The target is the Arf-GAP domain of UBA domain-containing protein 3 from Schizosaccharomyces pombe.

Target sequence: ETAIRELVQSVSGNNLCADCSTRGVQWASWNLGIFLCLRCATIHRKLGTHVSKVKSISLDEWSNDQIEKMKHWGNINANRYWNPNPLSHPLPTNALSDEHVMEKYIRDKYERKLFLDENHSTN

Starting minibinder sequence: HELSEEELEELRRLIRDMQLALRDMREMMRSPYITPDLRPYVRELYRNKKRKYYRFMRRHGLISEDEEDEDEEEQ

Predicted structure:
């Protein structure tokens, strides 16, 4: 029994994609500590491993360190950090139908870090 | 071909892992979002799960050497 699959089932928020809220997470970014649908995972792969390190929940092997990172974060906690003011940075209504819109949103969130609070600046 | 309790537990785990991987791989392959570079990667990861199962089965004499790999041929 895989500890990662248990985190999806047992921890609130982990069963919906961290970026688009679509049900059915099959992937994860183990450095960011988030669970992702296939679509958002393919976008995360485009960002490069310096931003997001993507693995399949069921197909890849998971180290204890990676599992502990996922336990520490999870989708709810990660989103509190990466998008603390979600009403200011909502998912655009056409992001589910337009991959370029979704890609820009994900890049703005994690690569450009545009959604962080002004007091979270890590300059 | 009697398996110990520990070996039975390992077998159940290998079967569960292979079945879950197969289901997820099939779902991903049908998705409009699967990319051409991801298809062979996902397929190889599934085949690794299947190889672990068949290696266990051969090691314990539960199948012959020729019974595995019906899914190796790409349709």
């Amino acid at each position: 029994e895989t500890a990662i699959r248990e985190l999806v089932q047992s921890v609130s928020g982990n069963n919906l994609c961290a970026d688009c809220s679509t049900r059915g997470v099959q992937w994860a970014s183990w450095n960011l500590g988030i669970f992702l649908c296939l679509r958002c995972a393919t976008i995360h792969r485009k960002l490069g491993t310096h931003v997001s390190k993507v693995k399949s929940i069921s197909l890849d092997e998971w180290s204890n360190d990676q599992i502990e990172k996922m336990k520490h974060w999870g989708n709810i906690n990660a989103n509190r950090y990466w998008n603390p003011n979600p009403l200011s940075h909502p998912l655009p209504t056409n992001a589910l139908s337009d991959e370029h819109v979704m890609e820009k949103y994900i890049r703005d969130k994690y690569e450009r870090k545009l959604f962080l609070d002004e007091n979270h600046s890590t300059n | 071909h009697e398996l110990s309790e520990e070996e039975l537990e390992e077998l159940r785990r290998l079967i569960r892992d292979m079945q879950l991987a197969l289901r997820d791989m099939r779902e991903m392959m049908r998705s409009p979002y699967i990319t051409p570079d991801l298809r062979p990667y996902v397929r190889e990861l599934y085949r690794n799960k299947k190889r672990k199962y068949y290696r266990f089965m051969r090691r314990h004499g539960l199948i012959s050497e020729d019974e595995e790999d019906e899914d190796e041929e790409e349709q």

Every structure and effect on binding described here is a computed prediction, plausible perhaps, but never measured.

## L20->W + A21->W + Y41->M

Does L20->W + A21->W + Y41->M reduce the binder's affinity for the target? Yes, predicted affinity decreases, and the starting design remains the incumbent, the best so far and the basis for the next mutant. In its first helix, L20 rests against target R5 and A21 grazes target S58 and L59. In its second, Y41 lies against target W27 and hydrogen-bonds to target D60. The mutant cannot be placed reliably, perhaps because two tryptophans crowd the interface while methionine gives up the tyrosine's ring and hydroxyl.

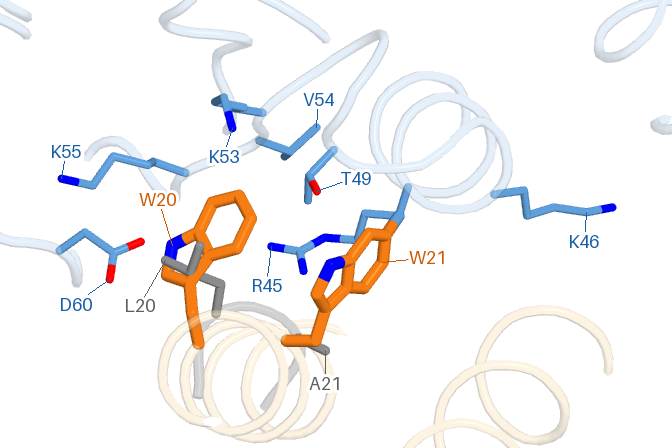
L20->W and A21->W near target R45, K46, V54 and D60, with the old binder overlaid on the new pose; old side chains are gray, new ones orange and target residues blue. The close-ups each come from a single predicted structure, whose polar contacts are dashed; only those that persist from model to model count as bonds in the text.

## T35->S + Y54->N + L62->Y

Does T35->S + Y54->N + L62->Y compromise recognition of the target? Yes, recognition is predicted to suffer, so the incumbent stays. Binder T35, in the loop between the helices, only brushes target T42, while binder Y54 and L62 make no lasting contact. These sparse contacts do not explain why the mutant lacks a dependable pose.

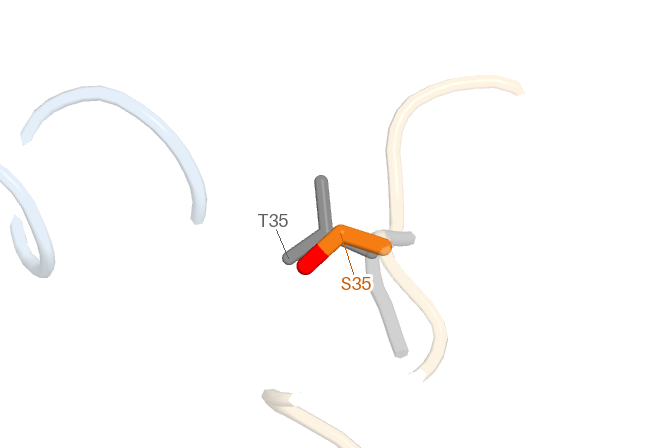
T35->S, with the old binder overlaid on the new pose and no target residue close enough to draw.

## L20->N + E27->S + E44->R

Does L20->N + E27->S + E44->R undermine what the incumbent already does well? Yes, in the prediction it does, and the mutant, whose placement is uncertain, is dropped. Asparagine offers less nonpolar surface to target R5, and serine may be too short to keep binder E27's hydrogen bond to target Q26. Either could matter, while binder E44 has no steady contact to lose.

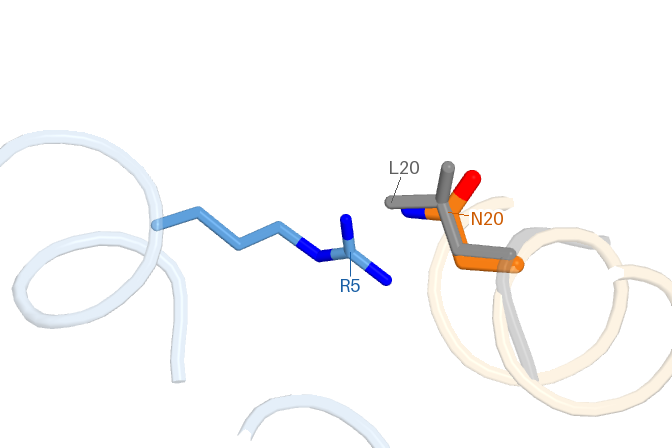
L20->N beside target R5.

## R13->E + Y33->F

Does R13->E + Y33->F weaken binding? No, predicted binding looks about the same, and the incumbent is retained. Binder R13 has no regular partner on the target, while loop residue Y33 leans on target L38 and R39. Phenylalanine keeps the aromatic ring and might serve equally well, though the mutant's pose is too uncertain to confirm it.

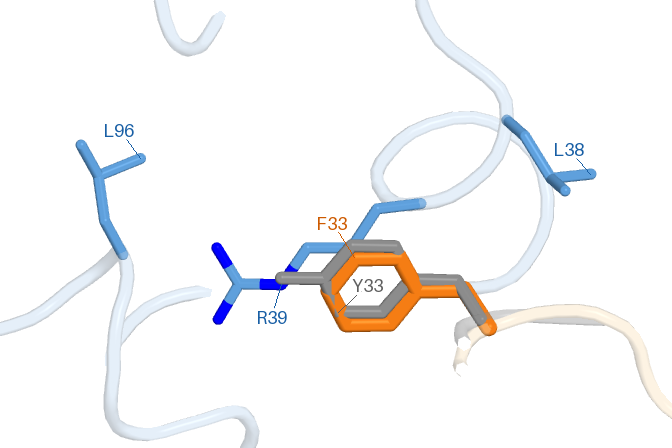
Y33->F with target L38, R39 and L96.

## L20->F

Does L20->F lower affinity? Yes, modelled affinity seems to fall, and the mutant is set aside. The binder's leucine packs against target R5. A rigid aromatic ring may be harder to accommodate in this design, but there is no trustworthy pose to show how.

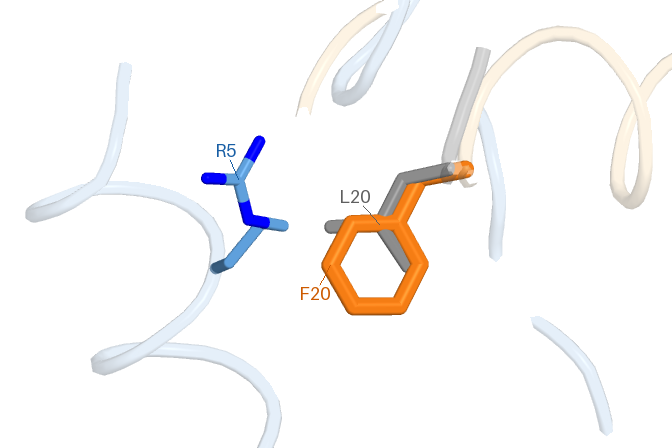
L20->F beside target R5.

## L20->F + V42->I

Does L20->F + V42->I impair recognition? No, predicted recognition improves greatly, and this mutant becomes the incumbent. Binder F20 still meets target R5, and I42, in the second helix, meets target W27 and L59 as valine did. Target L59 gains contact with binder A21 and loses it with binder M28.

Because L20->F alone does worse, V42->I accounts for the turnaround. Its extra carbon probably fills the hydrophobic patch more snugly. Whether F20 is better than leucine once I42 is present remains untested.

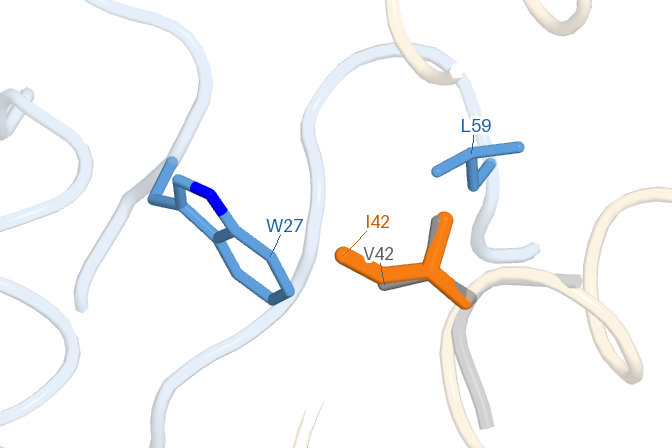
V42->I with target W27 and L59.

## F20->E + I42->V

Does F20->E + I42->V erode the incumbent's strengths? Yes, it is predicted to do so severely, and it is discarded. The mutant has no convincing pose. Glutamate could in principle pair with target R5, but any such attraction apparently cannot offset removing the ring and shortening the side chain that faces target W27 and L59.

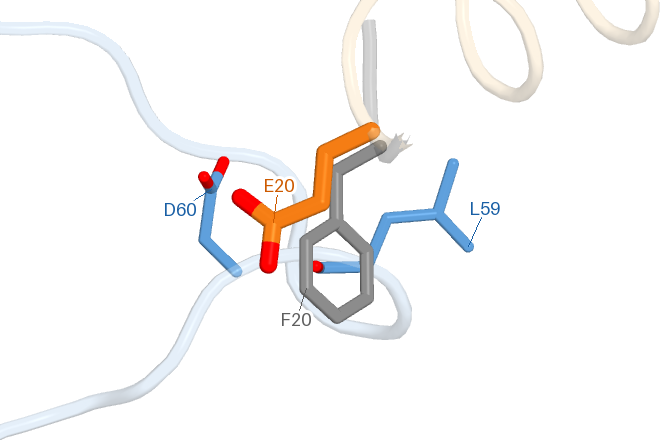
F20->E near target L59 and D60, with the old binder overlaid on the new pose.

## F20->Q + E27->Y + T35->N

Does F20->Q + E27->Y + T35->N loosen binding? Yes, computed binding is far weaker, and the incumbent holds. Even with binder I42 intact, no reliable pose emerges. Losing the ring against target R5 or the glutamate that hydrogen-bonds to target Q26 could be responsible, but neither can be separated from the loop mutation.

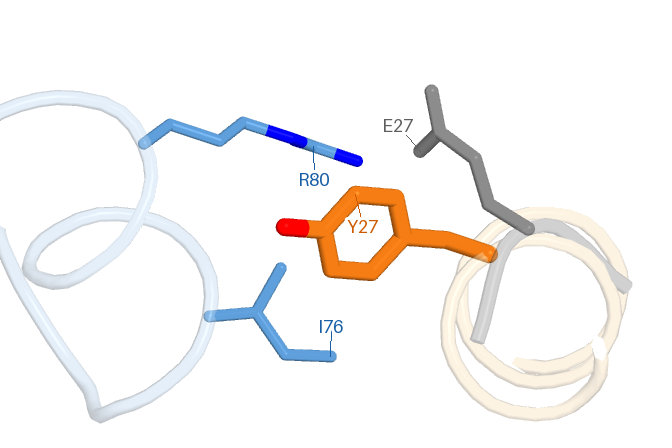
E27->Y near target I76 and R80, with the old binder overlaid on the new pose.

## Y41->R

Does Y41->R cost the binder affinity? Yes, predicted affinity drops sharply, so tyrosine stays. Binder Y41 lies against target W27, whereas the mutant cannot be positioned with confidence. Arginine removes an aromatic partner for that tryptophan and may bring a positive charge uncomfortably near target R45.

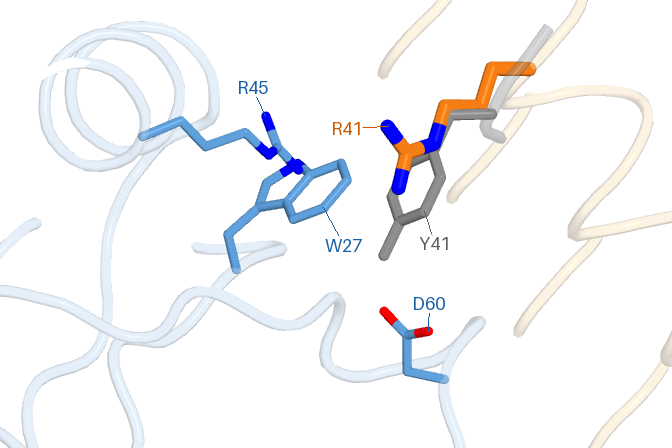
Y41->R with target W27, R45 and D60.

## Q19->R + E44->R + I63->P

Does Q19->R + E44->R + I63->P compromise recognition? No, modelled recognition improves, and all three mutations enter the incumbent. None of these positions, in the first helix, second helix and trailing loop respectively, steadily touches the target before or after. The contacts therefore leave the gain unexplained, though a change in the binder's charge or shape is possible.

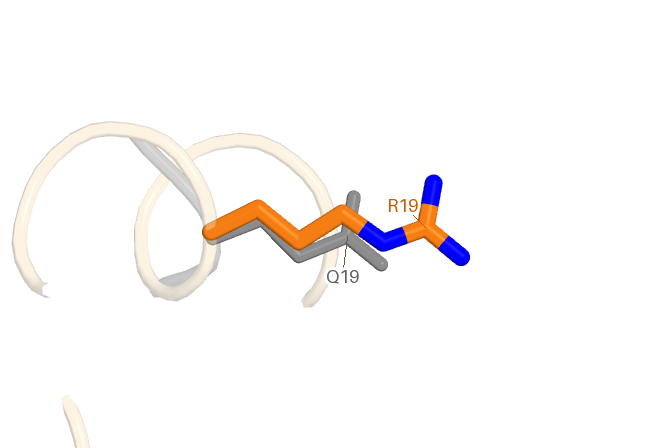
Q19->R, with no target residue close enough to draw.

## M28->L

Does M28->L undermine what the incumbent achieves? Yes, the prediction is much worse, and methionine is kept. From the first helix, M28 reaches target Q26, W27 and L38. Leucine is also hydrophobic, but it is shorter and branched and may be unable to follow the same surface, which could explain the mutant's doubtful placement.

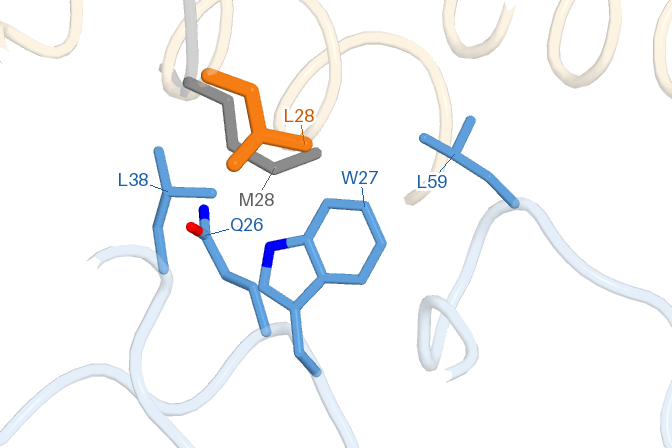
M28->L with target Q26, W27, L38 and L59.

## K49->R

Does K49->R weaken binding? Yes, it is expected to weaken it greatly, and the incumbent is unchanged. Binder K49, in the second helix, rests on target L59. Arginine instead hydrogen-bonds to the backbone of target L59 and D60 and forms a salt bridge with target E61.

Elsewhere, binder R16 picks up target E1, but binder D24 switches its hydrogen bond from target S58 to Q26. Binder E27 loses target Q26, binder M28 loses target L38, and binder R23 approaches the like charge of target R5. The attractive local bonds seem to come at the expense of the first helix's fit.

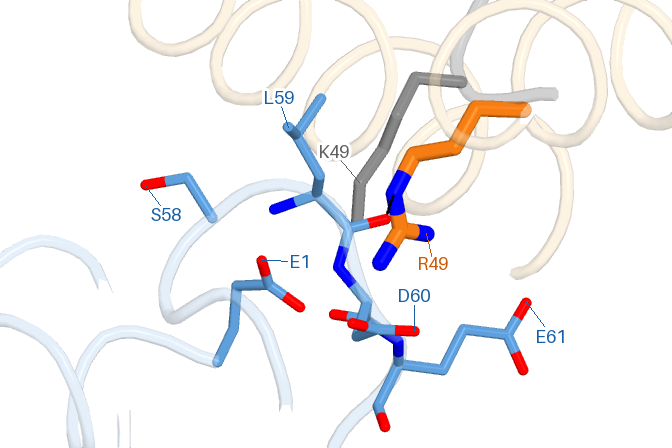
K49->R with target E1, S58, L59, D60 and E61.

## Y33->Q

Does Y33->Q reduce affinity? No, predicted affinity seems steady, though the mutation is not carried forward. Glutamine touches target L38 and R39 just as tyrosine does, suggesting that this loop position can do without a ring. Binder Y46 gains contact with target L59, while binder D37 loses its salt bridge to target R45.

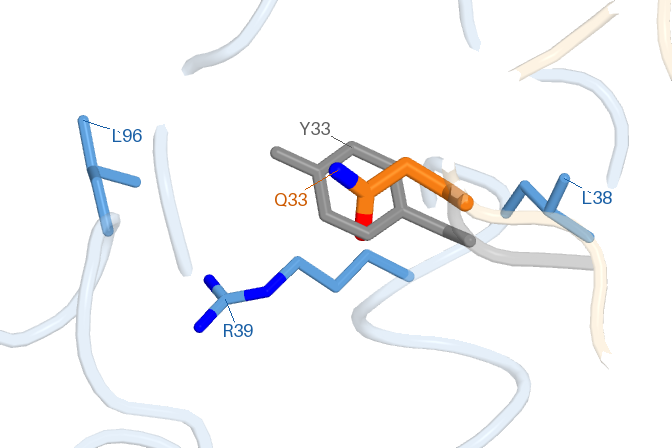
Y33->Q with target L38, R39 and L96.

## L38->N

Does the binder mutation L38->N harm recognition? No, recognition is predicted to improve, making this the new incumbent. At the start of the second helix, leucine's packing against target R45 gives way to a hydrogen bond from asparagine to target T42. Binder Y41, L45 and Y46 gain contacts with target R45, W27 and L59, respectively.

Meanwhile, binder A21 and I42 lose touch with target L59, and binder D37's salt bridge to target R45 disappears. The small polar side chain may let the second helix settle into a fit that outweighs these losses.

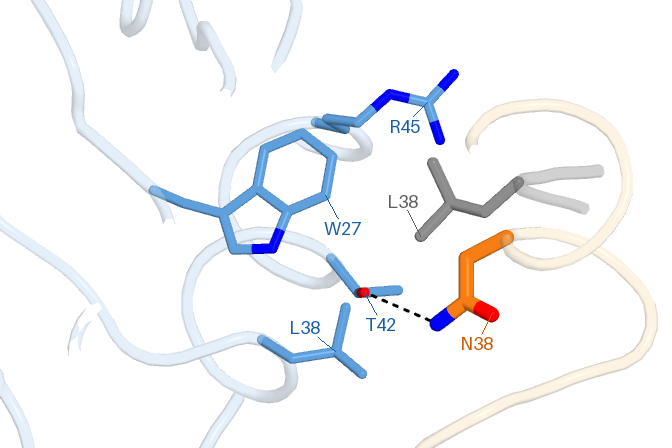
Binder L38->N with target W27, L38, T42 and R45.

## N38->H

Does N38->H undercut the incumbent? Yes, the predicted setback is large, so asparagine remains. Histidine can also form hydrogen bonds, but its bulkier ring may not reproduce asparagine's geometry against target T42. With no secure pose for the mutant, that explanation is tentative.

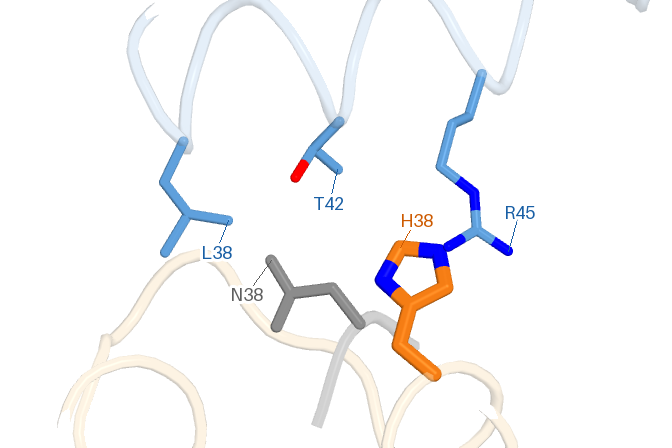
N38->H with target L38, T42 and R45.

## F20->D + I42->V

Does F20->D + I42->V make binding weaker? Yes, modelled binding is much weaker, and neither mutation is kept. Binder F20 and I42 lie against target R5 and W27, respectively, and both are replaced by smaller residues. No clear pose results, and an acidic partner for target R5 again appears insufficient to make up for reduced packing.

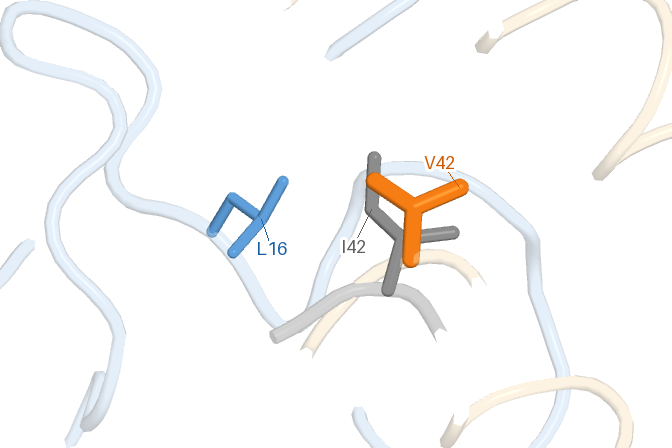
I42->V near target L16, with the old binder overlaid on the new pose.

## I42->V

Does I42->V alone diminish affinity? Yes, computed affinity falls steeply, and isoleucine stays. Valine still touches target W27, but binder Y33 loses target L38, binder L45 loses target D60, and binder R44 comes close to the like-charged target R45. A new salt bridge from binder D24 to target R5 and contact between binder N38 and target L38 apparently do not compensate. Isoleucine's extra carbon seems to help seat the whole binder, and its loss alone could explain the earlier double mutants containing I42->V.

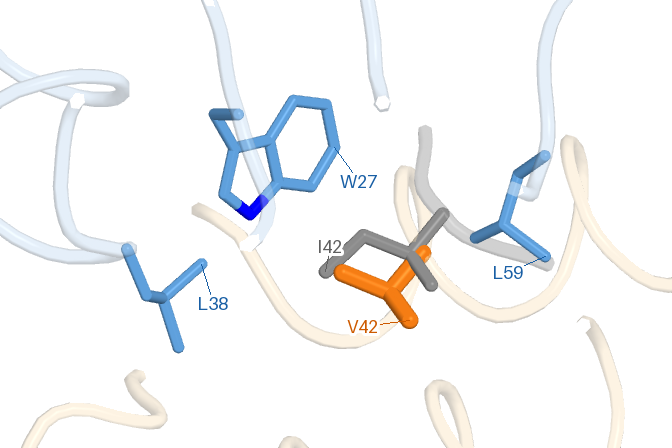
I42->V with target W27, L38 and L59.

## D24->T

Does D24->T compromise recognition of the target? Yes, predicted recognition is badly compromised, and the incumbent stands. Binder D24, in the first helix, sits against target S58 and hydrogen-bonds to it. Threonine is uncharged and branches close to the backbone, so it may miss that bond or disturb the helix; the mutant's position is unresolved.

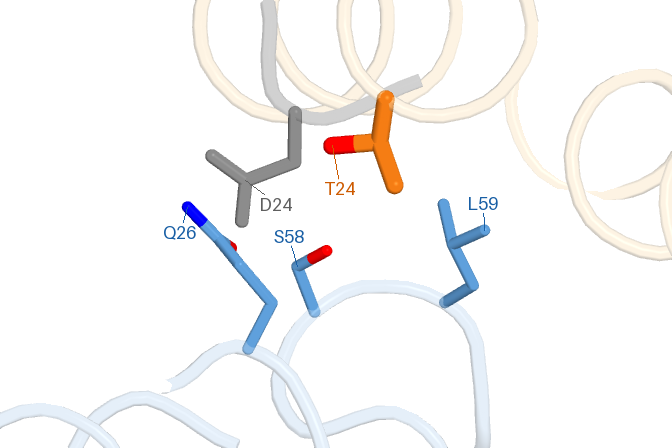
D24->T with target Q26, S58 and L59.

## The resulting design

The best design overall carries Q19->R + L20->F + L38->N + V42->I + E44->R + I63->P. It is predicted to bind far better than the starting design, with a confidently modelled interface.

Final sequence: HELSEEELEELRRLIRDMRFALRDMREMMRSPYITPDNRPYIRRLYRNKKRKYYRFMRRHGLPSEDEEDEDEEEQ

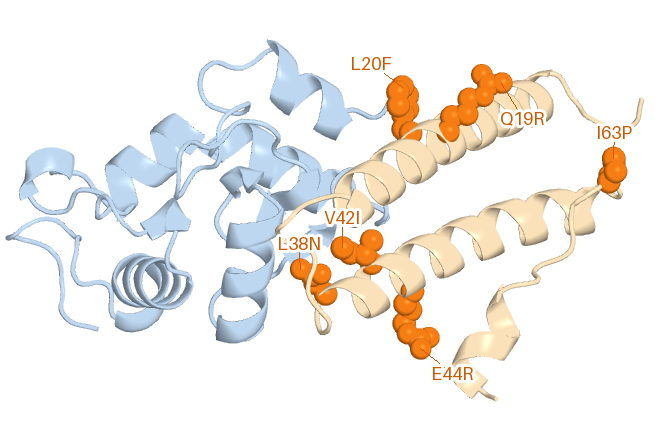
The final complex, with the target pale blue, the binder pale orange and side chains that differ from the start shown as orange spheres.

## What does this target want from a binder?

The predictions favor closely fitted hydrophobic side chains around target W27 and L59, supplied by binder M28, Y41, I42, L45 and Y46. Shape appears crucial: isoleucine is strongly preferred to valine at 42, methionine to leucine at 28, and tyrosine to arginine at 41.

Around that core, they favor short polar side chains, with binder D24 hydrogen-bonding to target S58 and binder N38 to target T42. The best design also pairs binder E27 with target Q26, binder K49 and K52 with target E61, and binder F20 with target R5, although the separate worth of these contacts is unsettled. Binder position 33 is more forgiving, accepting glutamine as well as tyrosine against target L38 and R39.

The predictions argue against threonine at binder position 24, histidine at 38 and arginine at 49, and suggest keeping positive charges away from target R5 and R45. Even a conservative mutation that adds local bonds is best judged by its effect on the whole interface.